User: Which surface of the transcriptional regulator MraZ does this minibinder cover?

Target: MDEGADYGFWGEFEHGVDDKGRVVMPMDFREKLGDEFVLTRGPEKAIFVFPLSEWRKIESKLRGPVLNRQQAYLRQMMAGSRTIVKLDPQARLAIPKHLRDWSTISPSQTAVIIGQDNKLEIWAKAAWDAKVSTFTYDSLYEAAEAVGLATEFAAG

Starting binder: SEKERAIEALLSMLDVLMNKMERAEAAASSGSGSDDDDDGGSFTEDDSNAMWAVMWALVDLLTQ

Predicted starting complex, target first:
């Protein structure tokens, strides 16, 4: 009944990548993804994964009647990178080669699958660990300052 | 508003990257060697990553 609340995707899971570039989708994410979902490039070598309904909302908001060349290019980037996929009967996602190339995900490696509210992100574990290793006190402090949290820490 | 200013800044950044990409495409069509190219004649992996980051920041703001 009360399905109006947006529970989103949350959590971090690791799964191996098989010899055909497939990764098991964590059970926690399967229902919310639905039958078909979208893969596309994310920043910093991520793969973004959207339920098809979420992707259509994004497309809808970008399709407005006023066009400039940046908006046209934005649509072209999104359309050119997206791939609509399904899980196989063993709940495995076959990552297309162009996205394996982008993300540096290879067979025998580990993929990290992360819930991020309205989408999932898939990373090669090596790339994710490299990103996490760049977290420093200064970068965390700057992020906290940007959202208004830094004042309490500075007083201490 | 701050959202409108952020969108404008991101659109400007996207425009700069689009121009850089177009220059790189034009240079590749003329068959240039790397010896004679200035920096405006290449579109690197870092540039591509920046473009995707700007794109997703724009999408995020436009779909809130």
């Amino acid at each position: 009944m009360d399905e109006g609340a947006d529970y989103g995707f949350w959590g971090e899971f690791e799964h191996g990548v098989d010899d055909k570039g497939r990764v098991v989708m964590p059970m926690d994410f399967r229902e919310k993804l639905g039958d078909e979902f979208v893969l596309t490039r994310g920043p910093e070598k991520a793969i973004f994964v959207f339920p098809l309904s979420e992707w259509r909302k994004i497309e809808s908001k970008l399709r407005g009647p006023v066009l400039n060349r940046q908006q046209a290019y934005l649509r072209q980037m999104m359309a050119g990178s997206r791939t609509i996929v399904k899980l196989d009967p063993q709940a495995r996602l076959a990552i297309p080669k162009h996205l394996r190339d982008w993300s540096t995900i290879s067979p025998s490696q580990t993929a990290v699958i992360i819930g991020q509210d309205n989408k999932l992100e898939i990373w090669a574990k090596a790339a994710w660990d490299a990103k996490v290793s760049t977290f420093t006190y200064d970068s965390l402090y700057e992020a906290a300052e940007a959202v208004g949290l830094a004042t309490e820490f500075a007083a201490g | 508003s701050e959202k409108e200013r952020a969108i404008e800044a991101l659109l400007s950044m996207l425009d700069v990257l689009m121009n850089k990409m177009e220059r790189a495409e034009a240079a590749a069509s003329s068959g240039s060697g790397s010896d004679d190219d200035d920096d405006g004649g290449s579109f690197t992996e870092d540039d591509s990553n920046a473009m995707w980051a700007v794109m997703w920041a724009l999408v995020d703001l436009l779909t809130q």

Expert: Binder helix 1 lies against the target's R69, Q70 and Y73. Helix 2 covers a largely hydrophobic patch including target F48, F50, L74, M77 and M78, bordered by R41, K45 and W102. All structures and binding changes here come from computation, not experiment.

User: What does S48E do to the binder?

Expert: S48, on helix 2, only grazes target R41 and W102. The edit is predicted to be helpful. Glutamate forms a salt bridge with R41 and rests against W102, probably because it adds both reach and a complementary charge. This design becomes the parent, the basis for further edits and comparisons.

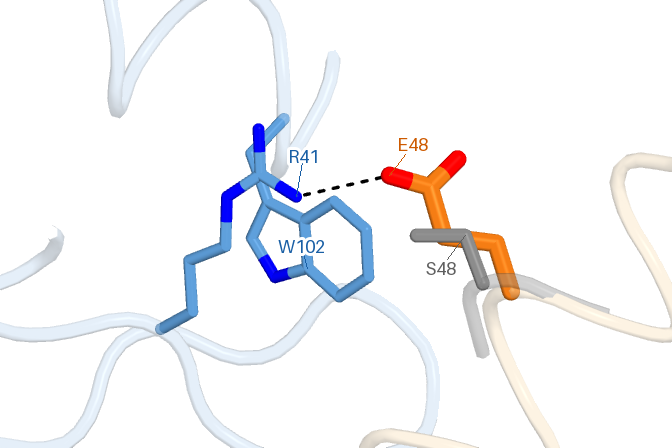
Binder edit S48E beside target R41 and W102, with the old side chain gray, the new one orange and target residues blue. These views use one predicted model apiece and draw its polar contacts as dashes; only those that persist from model to model count as bonds in the text.

User: And M21E, on helix 1?

Expert: M21 leans on target Y73. The modelled interface improves, and the edit is carried forward. Glutamate hydrogen-bonds to Y73, while binder L14 also gains contact with that residue. A tyrosine offers a hydroxyl as well as a ring, so a polar partner may suit it here.

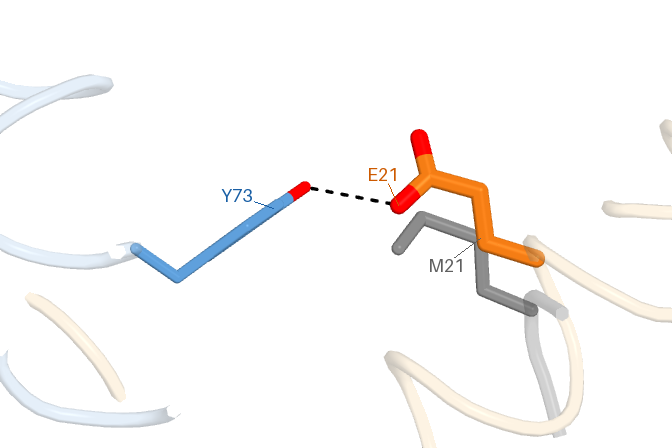
M21E beside target Y73.

User: What about N49D?

Expert: N49, on helix 2, touches target K45. This edit is predicted to be harmful and is dropped. Aspartate hydrogen-bonds to the backbone of target E44 and K45, but binder W52 loses target M78 and binder W56 loses target G42. Disturbed tryptophan packing may outweigh the new bonds.

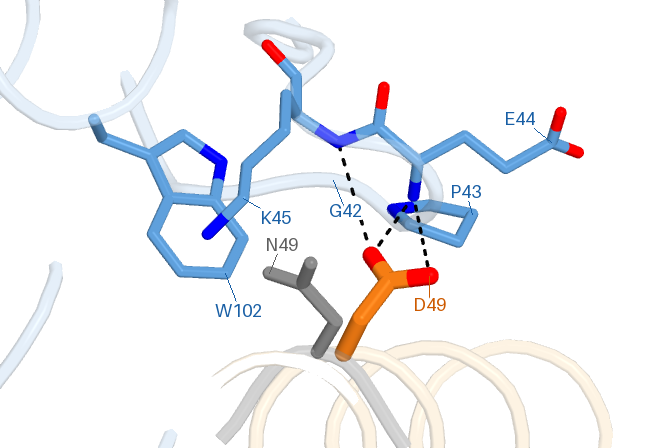
N49D with target G42, P43, E44, K45 and W102.

User: How do L11W, M51L and A53S fare together?

Expert: L11, on helix 1, makes a backbone hydrogen bond to target Q70. On helix 2, M51 touches target Y73 and A53 brushes target P43. The modelled interface improves, making this design the parent. W11 spreads across target Q70, Q71 and L74, L51 keeps Y73, and S53 stays peripheral. Binder E45 also picks up target K45. The broad tryptophan ring is a plausible contributor, but no edit can be credited individually.

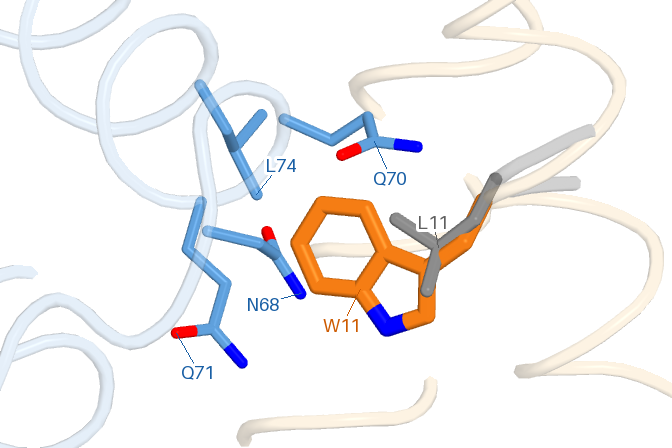
L11W with target N68, Q70, Q71 and L74.

User: What happens with W11Y, D15G and T63L?

Expert: W11 covers target Q70, Q71 and L74, and nearby D15 forms a salt bridge with target R69. T63, ending helix 2, meets target I58 and K61. The combination is predicted to be harmless, with no gain, so the parent stays. Tyrosine covers the same residues as tryptophan, glycine gives up the bridge, and leucine adds target K57. The bridge may be dispensable, though the edits could offset one another.

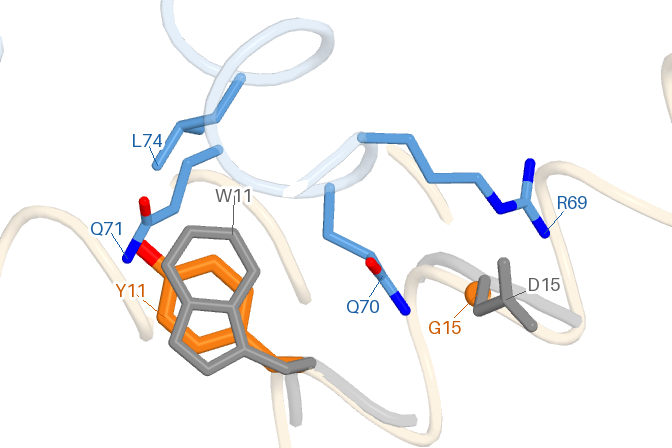
W11Y and D15G with target R69, Q70, Q71 and L74.

User: And D15Q with M55I and W56F?

Expert: D15 pairs with target R69, and M55 lies against target Y73, L74, M77 and M78. W56 sits among target T40, G42, P43, F48, F50, W55 and M78, hydrogen-bonding to the backbone of R41. The modelled interface deteriorates sharply. Q15 trades the salt bridge for a hydrogen bond to Q70, and I55 loses Y73 and M78. F56 loses target W55 and, lacking a ring NH, the backbone bond. Poorer filling of the hydrophobic patch is a likely cause, though the blame cannot be divided.

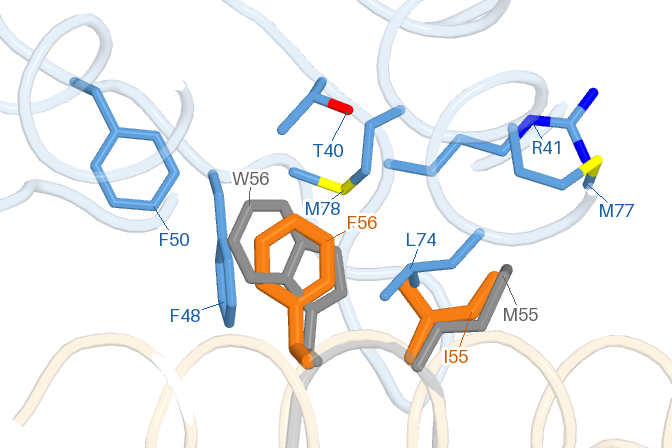
W56F and M55I with target T40, R41, F48, F50, L74, M77 and M78, the old binder laid onto the new pose.

User: What does L51Y do?

Expert: L51 rests against target Y73. The edit is predicted to be very harmful. The new tyrosine hydrogen-bonds to Y73 and reaches target M77, but binder W11, L14 and D15 lose their respective contacts with target Q71, Q70 and R69. The bulkier ring seems to shift helix 1.

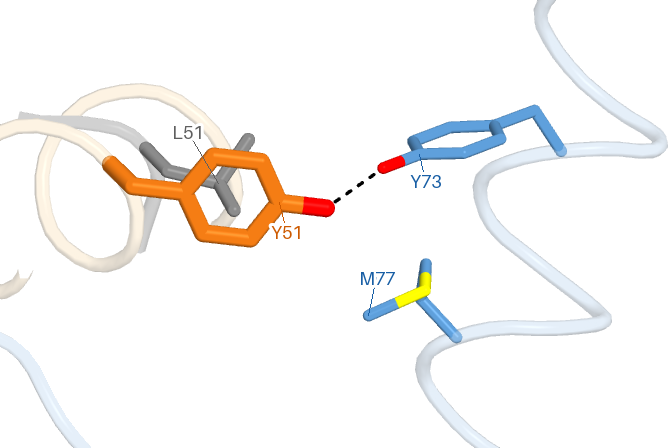
L51Y with target Y73 and M77.

User: How about M55L?

Expert: M55 touches target Y73, L74, M77 and M78. The modelled interface holds steady, and the parent is retained. Leucine reaches the same residues, although binder L51 slips off Y73. A similarly sized hydrophobic side chain apparently serves as well.

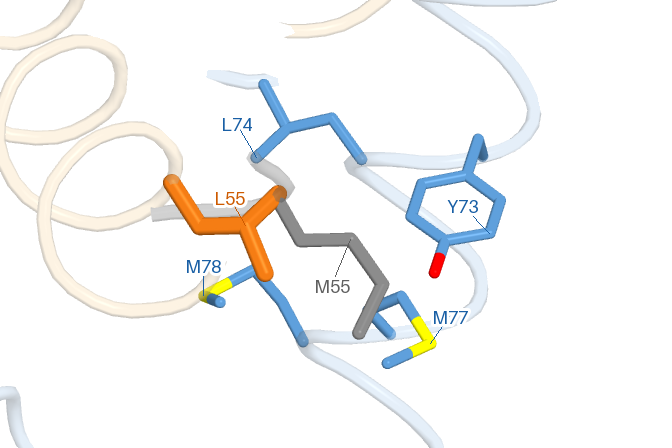
M55L with target Y73, L74, M77 and M78.

User: And M55L combined with W11Y and D15G?

Expert: M55 occupies the hydrophobic patch, W11 covers target Q70, Q71 and L74, and D15 pairs with target R69. These edits are predicted to be harmless but are not kept. Y11 and L55 preserve their predecessors' contacts, while G15 loses the salt bridge. Perhaps binder N19 and E22 already satisfy R69.

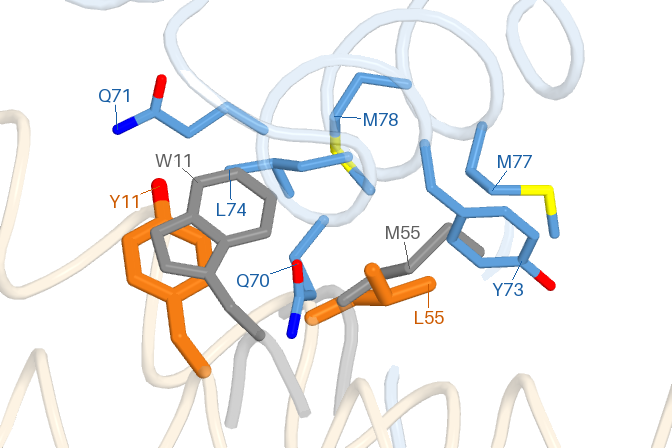
M55L and W11Y with target Q70, Q71, Y73, L74, M77 and M78.

User: What about G41D?

Expert: Binder G41 lies in the loop between the helices, with no stable target contact. The modelled interface is essentially unchanged, so the parent stays. Aspartate finds no lasting partner either, presumably being too far away.

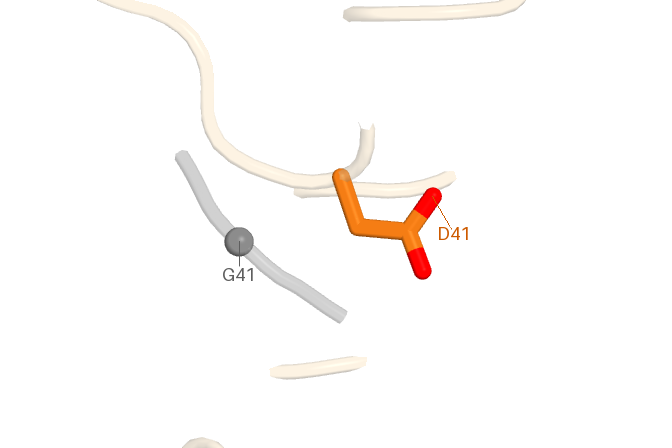
G41D, with the old binder laid onto the new pose and no target residue close enough to draw.

User: What comes of E22Y, L51W and S53P?

Expert: E22, on helix 1, forms a salt bridge with target R69, L51 touches target Y73, and S53 skims target P43 and E44. The modelled interface deteriorates severely. The binder cannot be placed reliably, so its new contacts are unknown. Losing a charge, crowding position 51 and putting proline inside a helix could each contribute.

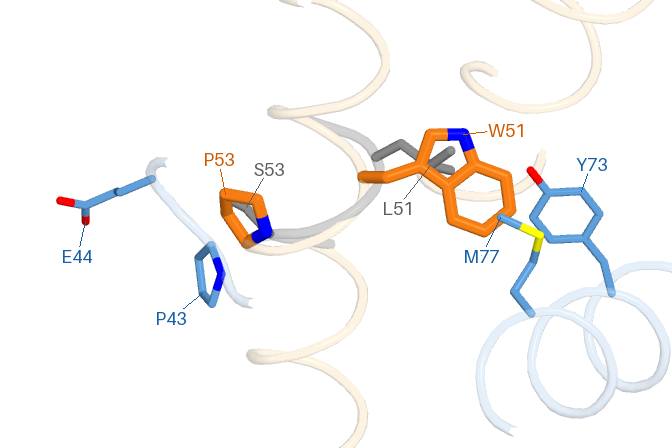
L51W and S53P with target P43, E44, Y73 and M77, the variant laid onto the parent's pose.

User: And D15G, E45D and M55L?

Expert: D15 and E45 form salt bridges with target R69 and K45, respectively, while M55 sits in the hydrophobic patch. Together the edits are predicted to be harmless, and the parent stands. Both bridges go, but leucine maintains the packing, which suggests that the packing matters more than these charge pairs.

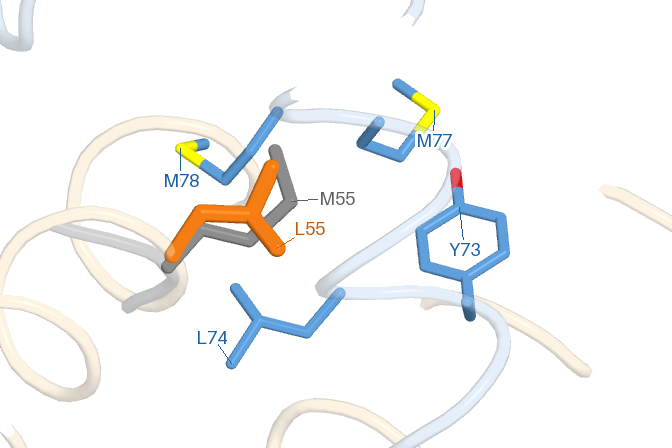
M55L with target Y73, L74, M77 and M78.

User: What does L51F do?

Expert: L51's partner is target Y73. The modelled interface deteriorates. Phenylalanine adds target M77, but binder L14, W52 and M55 lose target Q70, M78 and Y73, respectively. As with tyrosine, a ring here appears to unsettle other side chains.

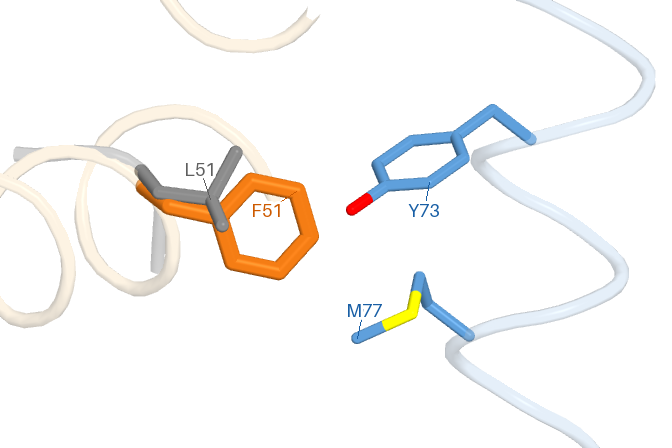
L51F with target Y73 and M77.

User: And L51G?

Expert: This removes the side chain lying against target Y73, and is predicted to be strongly harmful. Glycine only brushes target M77, and binder L14 and W52 again lose Q70 and M78. It probably leaves a gap and loosens the helix, so position 51 seems to need a medium-sized side chain.

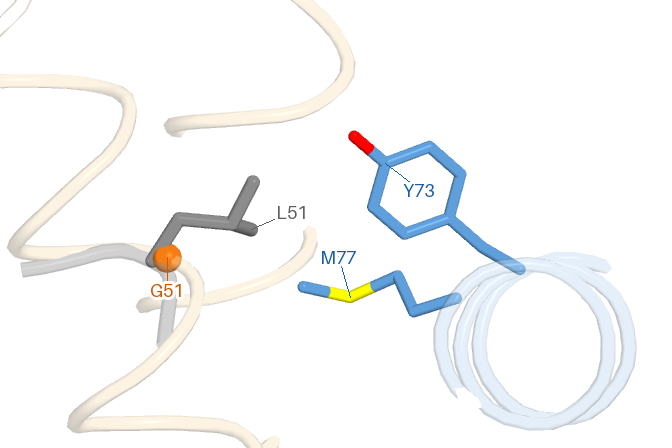
L51G with target Y73 and M77.

User: How does N19D fare?

Expert: N19, on helix 1, hydrogen-bonds to target R69. The edit is predicted to be harmless, without displacing the parent. Aspartate makes a salt bridge instead, which may add little because binder D15 and E22 already pair with that arginine.

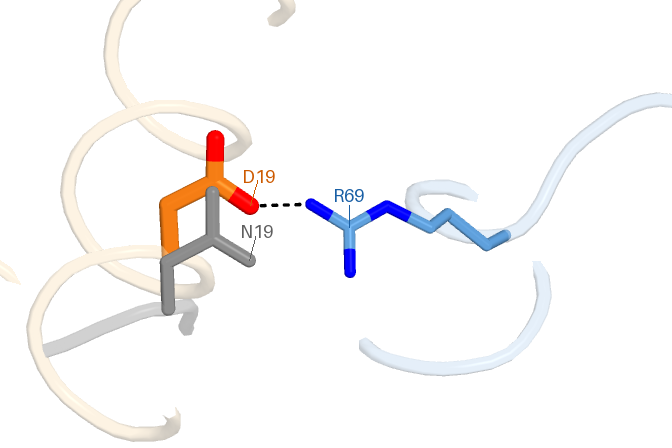
N19D beside target R69.

User: What about E45D alone?

Expert: E45, early in helix 2, forms a salt bridge with target K45. The modelled interface neither improves nor deteriorates, and the parent stays. The shorter aspartate scarcely reaches the lysine, suggesting that this pairing contributes little.

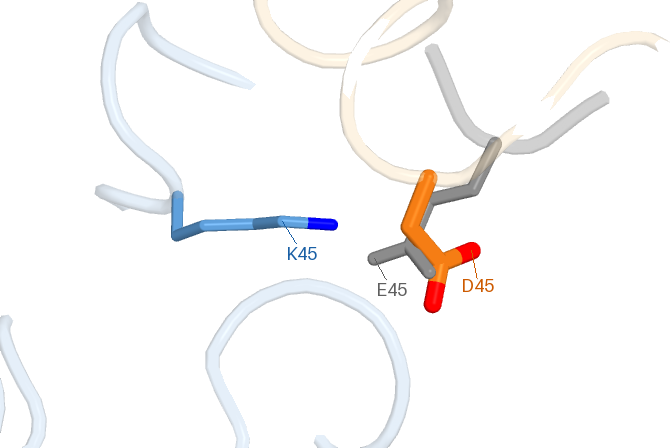
E45D beside target K45.

User: What happens with L14A?

Expert: L14, on helix 1, nestles against target Q70 and Y73. The modelled interface deteriorates greatly. Alanine keeps no stable target contact, and binder W52 and M55 both lose target M78. Leucine's bulk may help seat both helices.

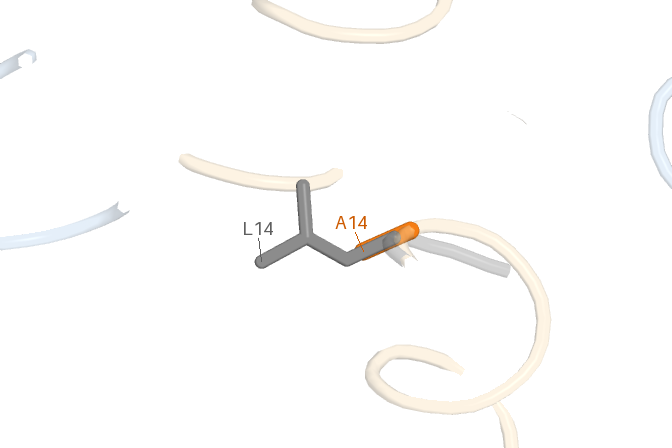
L14A, with the old binder laid onto the new pose and no target residue close enough to draw.

User: And L14E?

Expert: This replaces the same leucine, beside target Q70 and Y73, and is predicted to be very harmful. Glutamate retains only Y73, while binder W11 loses target Q71 and binder D15 loses target R69 and Q70. Taken with alanine, this suggests the position needs hydrophobicity as well as size.

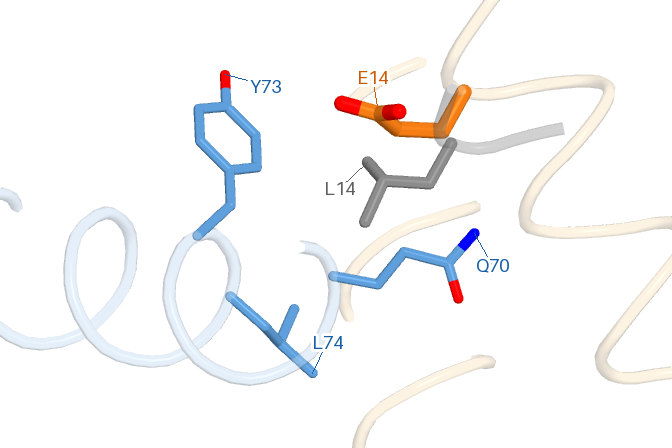
L14E with target Q70, Y73 and L74.

User: What do M18Q, E45W and N49F do together?

Expert: M18, on helix 1, lies across target R69, Q70 and Y73. E45 pairs with target K45, and N49 grazes K45 and target W102. The modelled interface deteriorates. Both new rings reach W102, but Q18 loses Q70, and binder L14, W52 and M55 each lose a contact. Added packing at the edge may come at the center's expense, though no single edit can be blamed.

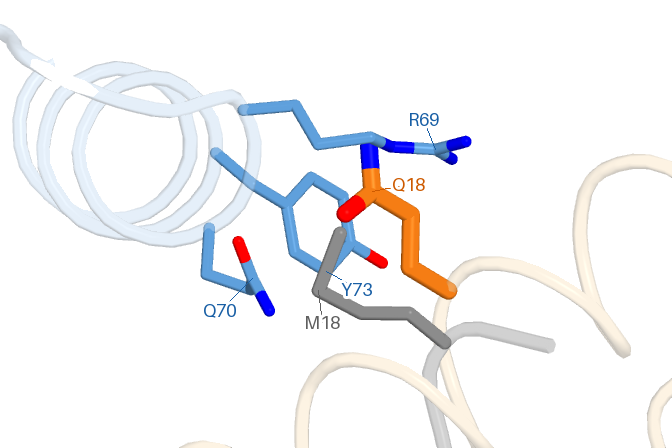
M18Q with target R69, Q70 and Y73.

User: Which design is best overall?

Expert: The one carrying L11W, M21E, S48E, M51L and A53S. Its modelled interface is much improved over the start and is predicted with confidence.

Final binder: SEKERAIEALWSMLDVLMNKEERAEAAASSGSGSDDDDDGGSFTEDDENALWSVMWALVDLLTQ

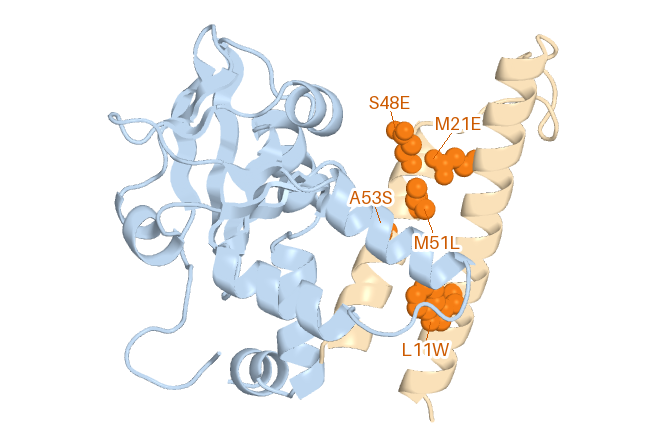
The final complex, with the target pale blue, the binder pale orange and side chains that differ from the start as orange spheres.

User: So what does this target want from a binder?

Expert: The predictions favor well-fitted hydrophobic side chains around target Y73: leucine at binder positions 14 and 51, and methionine or leucine at 55. They also favor retaining binder M18, W52 and W56, although W52 is never edited and the others change only in combinations. Tryptophan or tyrosine fits at 11.

Glutamate is favored at binder position 21, bonding to target Y73, and at 48, beside target W102, although its bridge to target R41 does not persist in the final model. Binder positions 15, 19, 41 and 45 appear more forgiving.

The predictions argue against shrinking or charging binder position 14, placing glycine or an aromatic ring at 51, using aspartate at 49, and gaining new contacts at the cost of the central packing.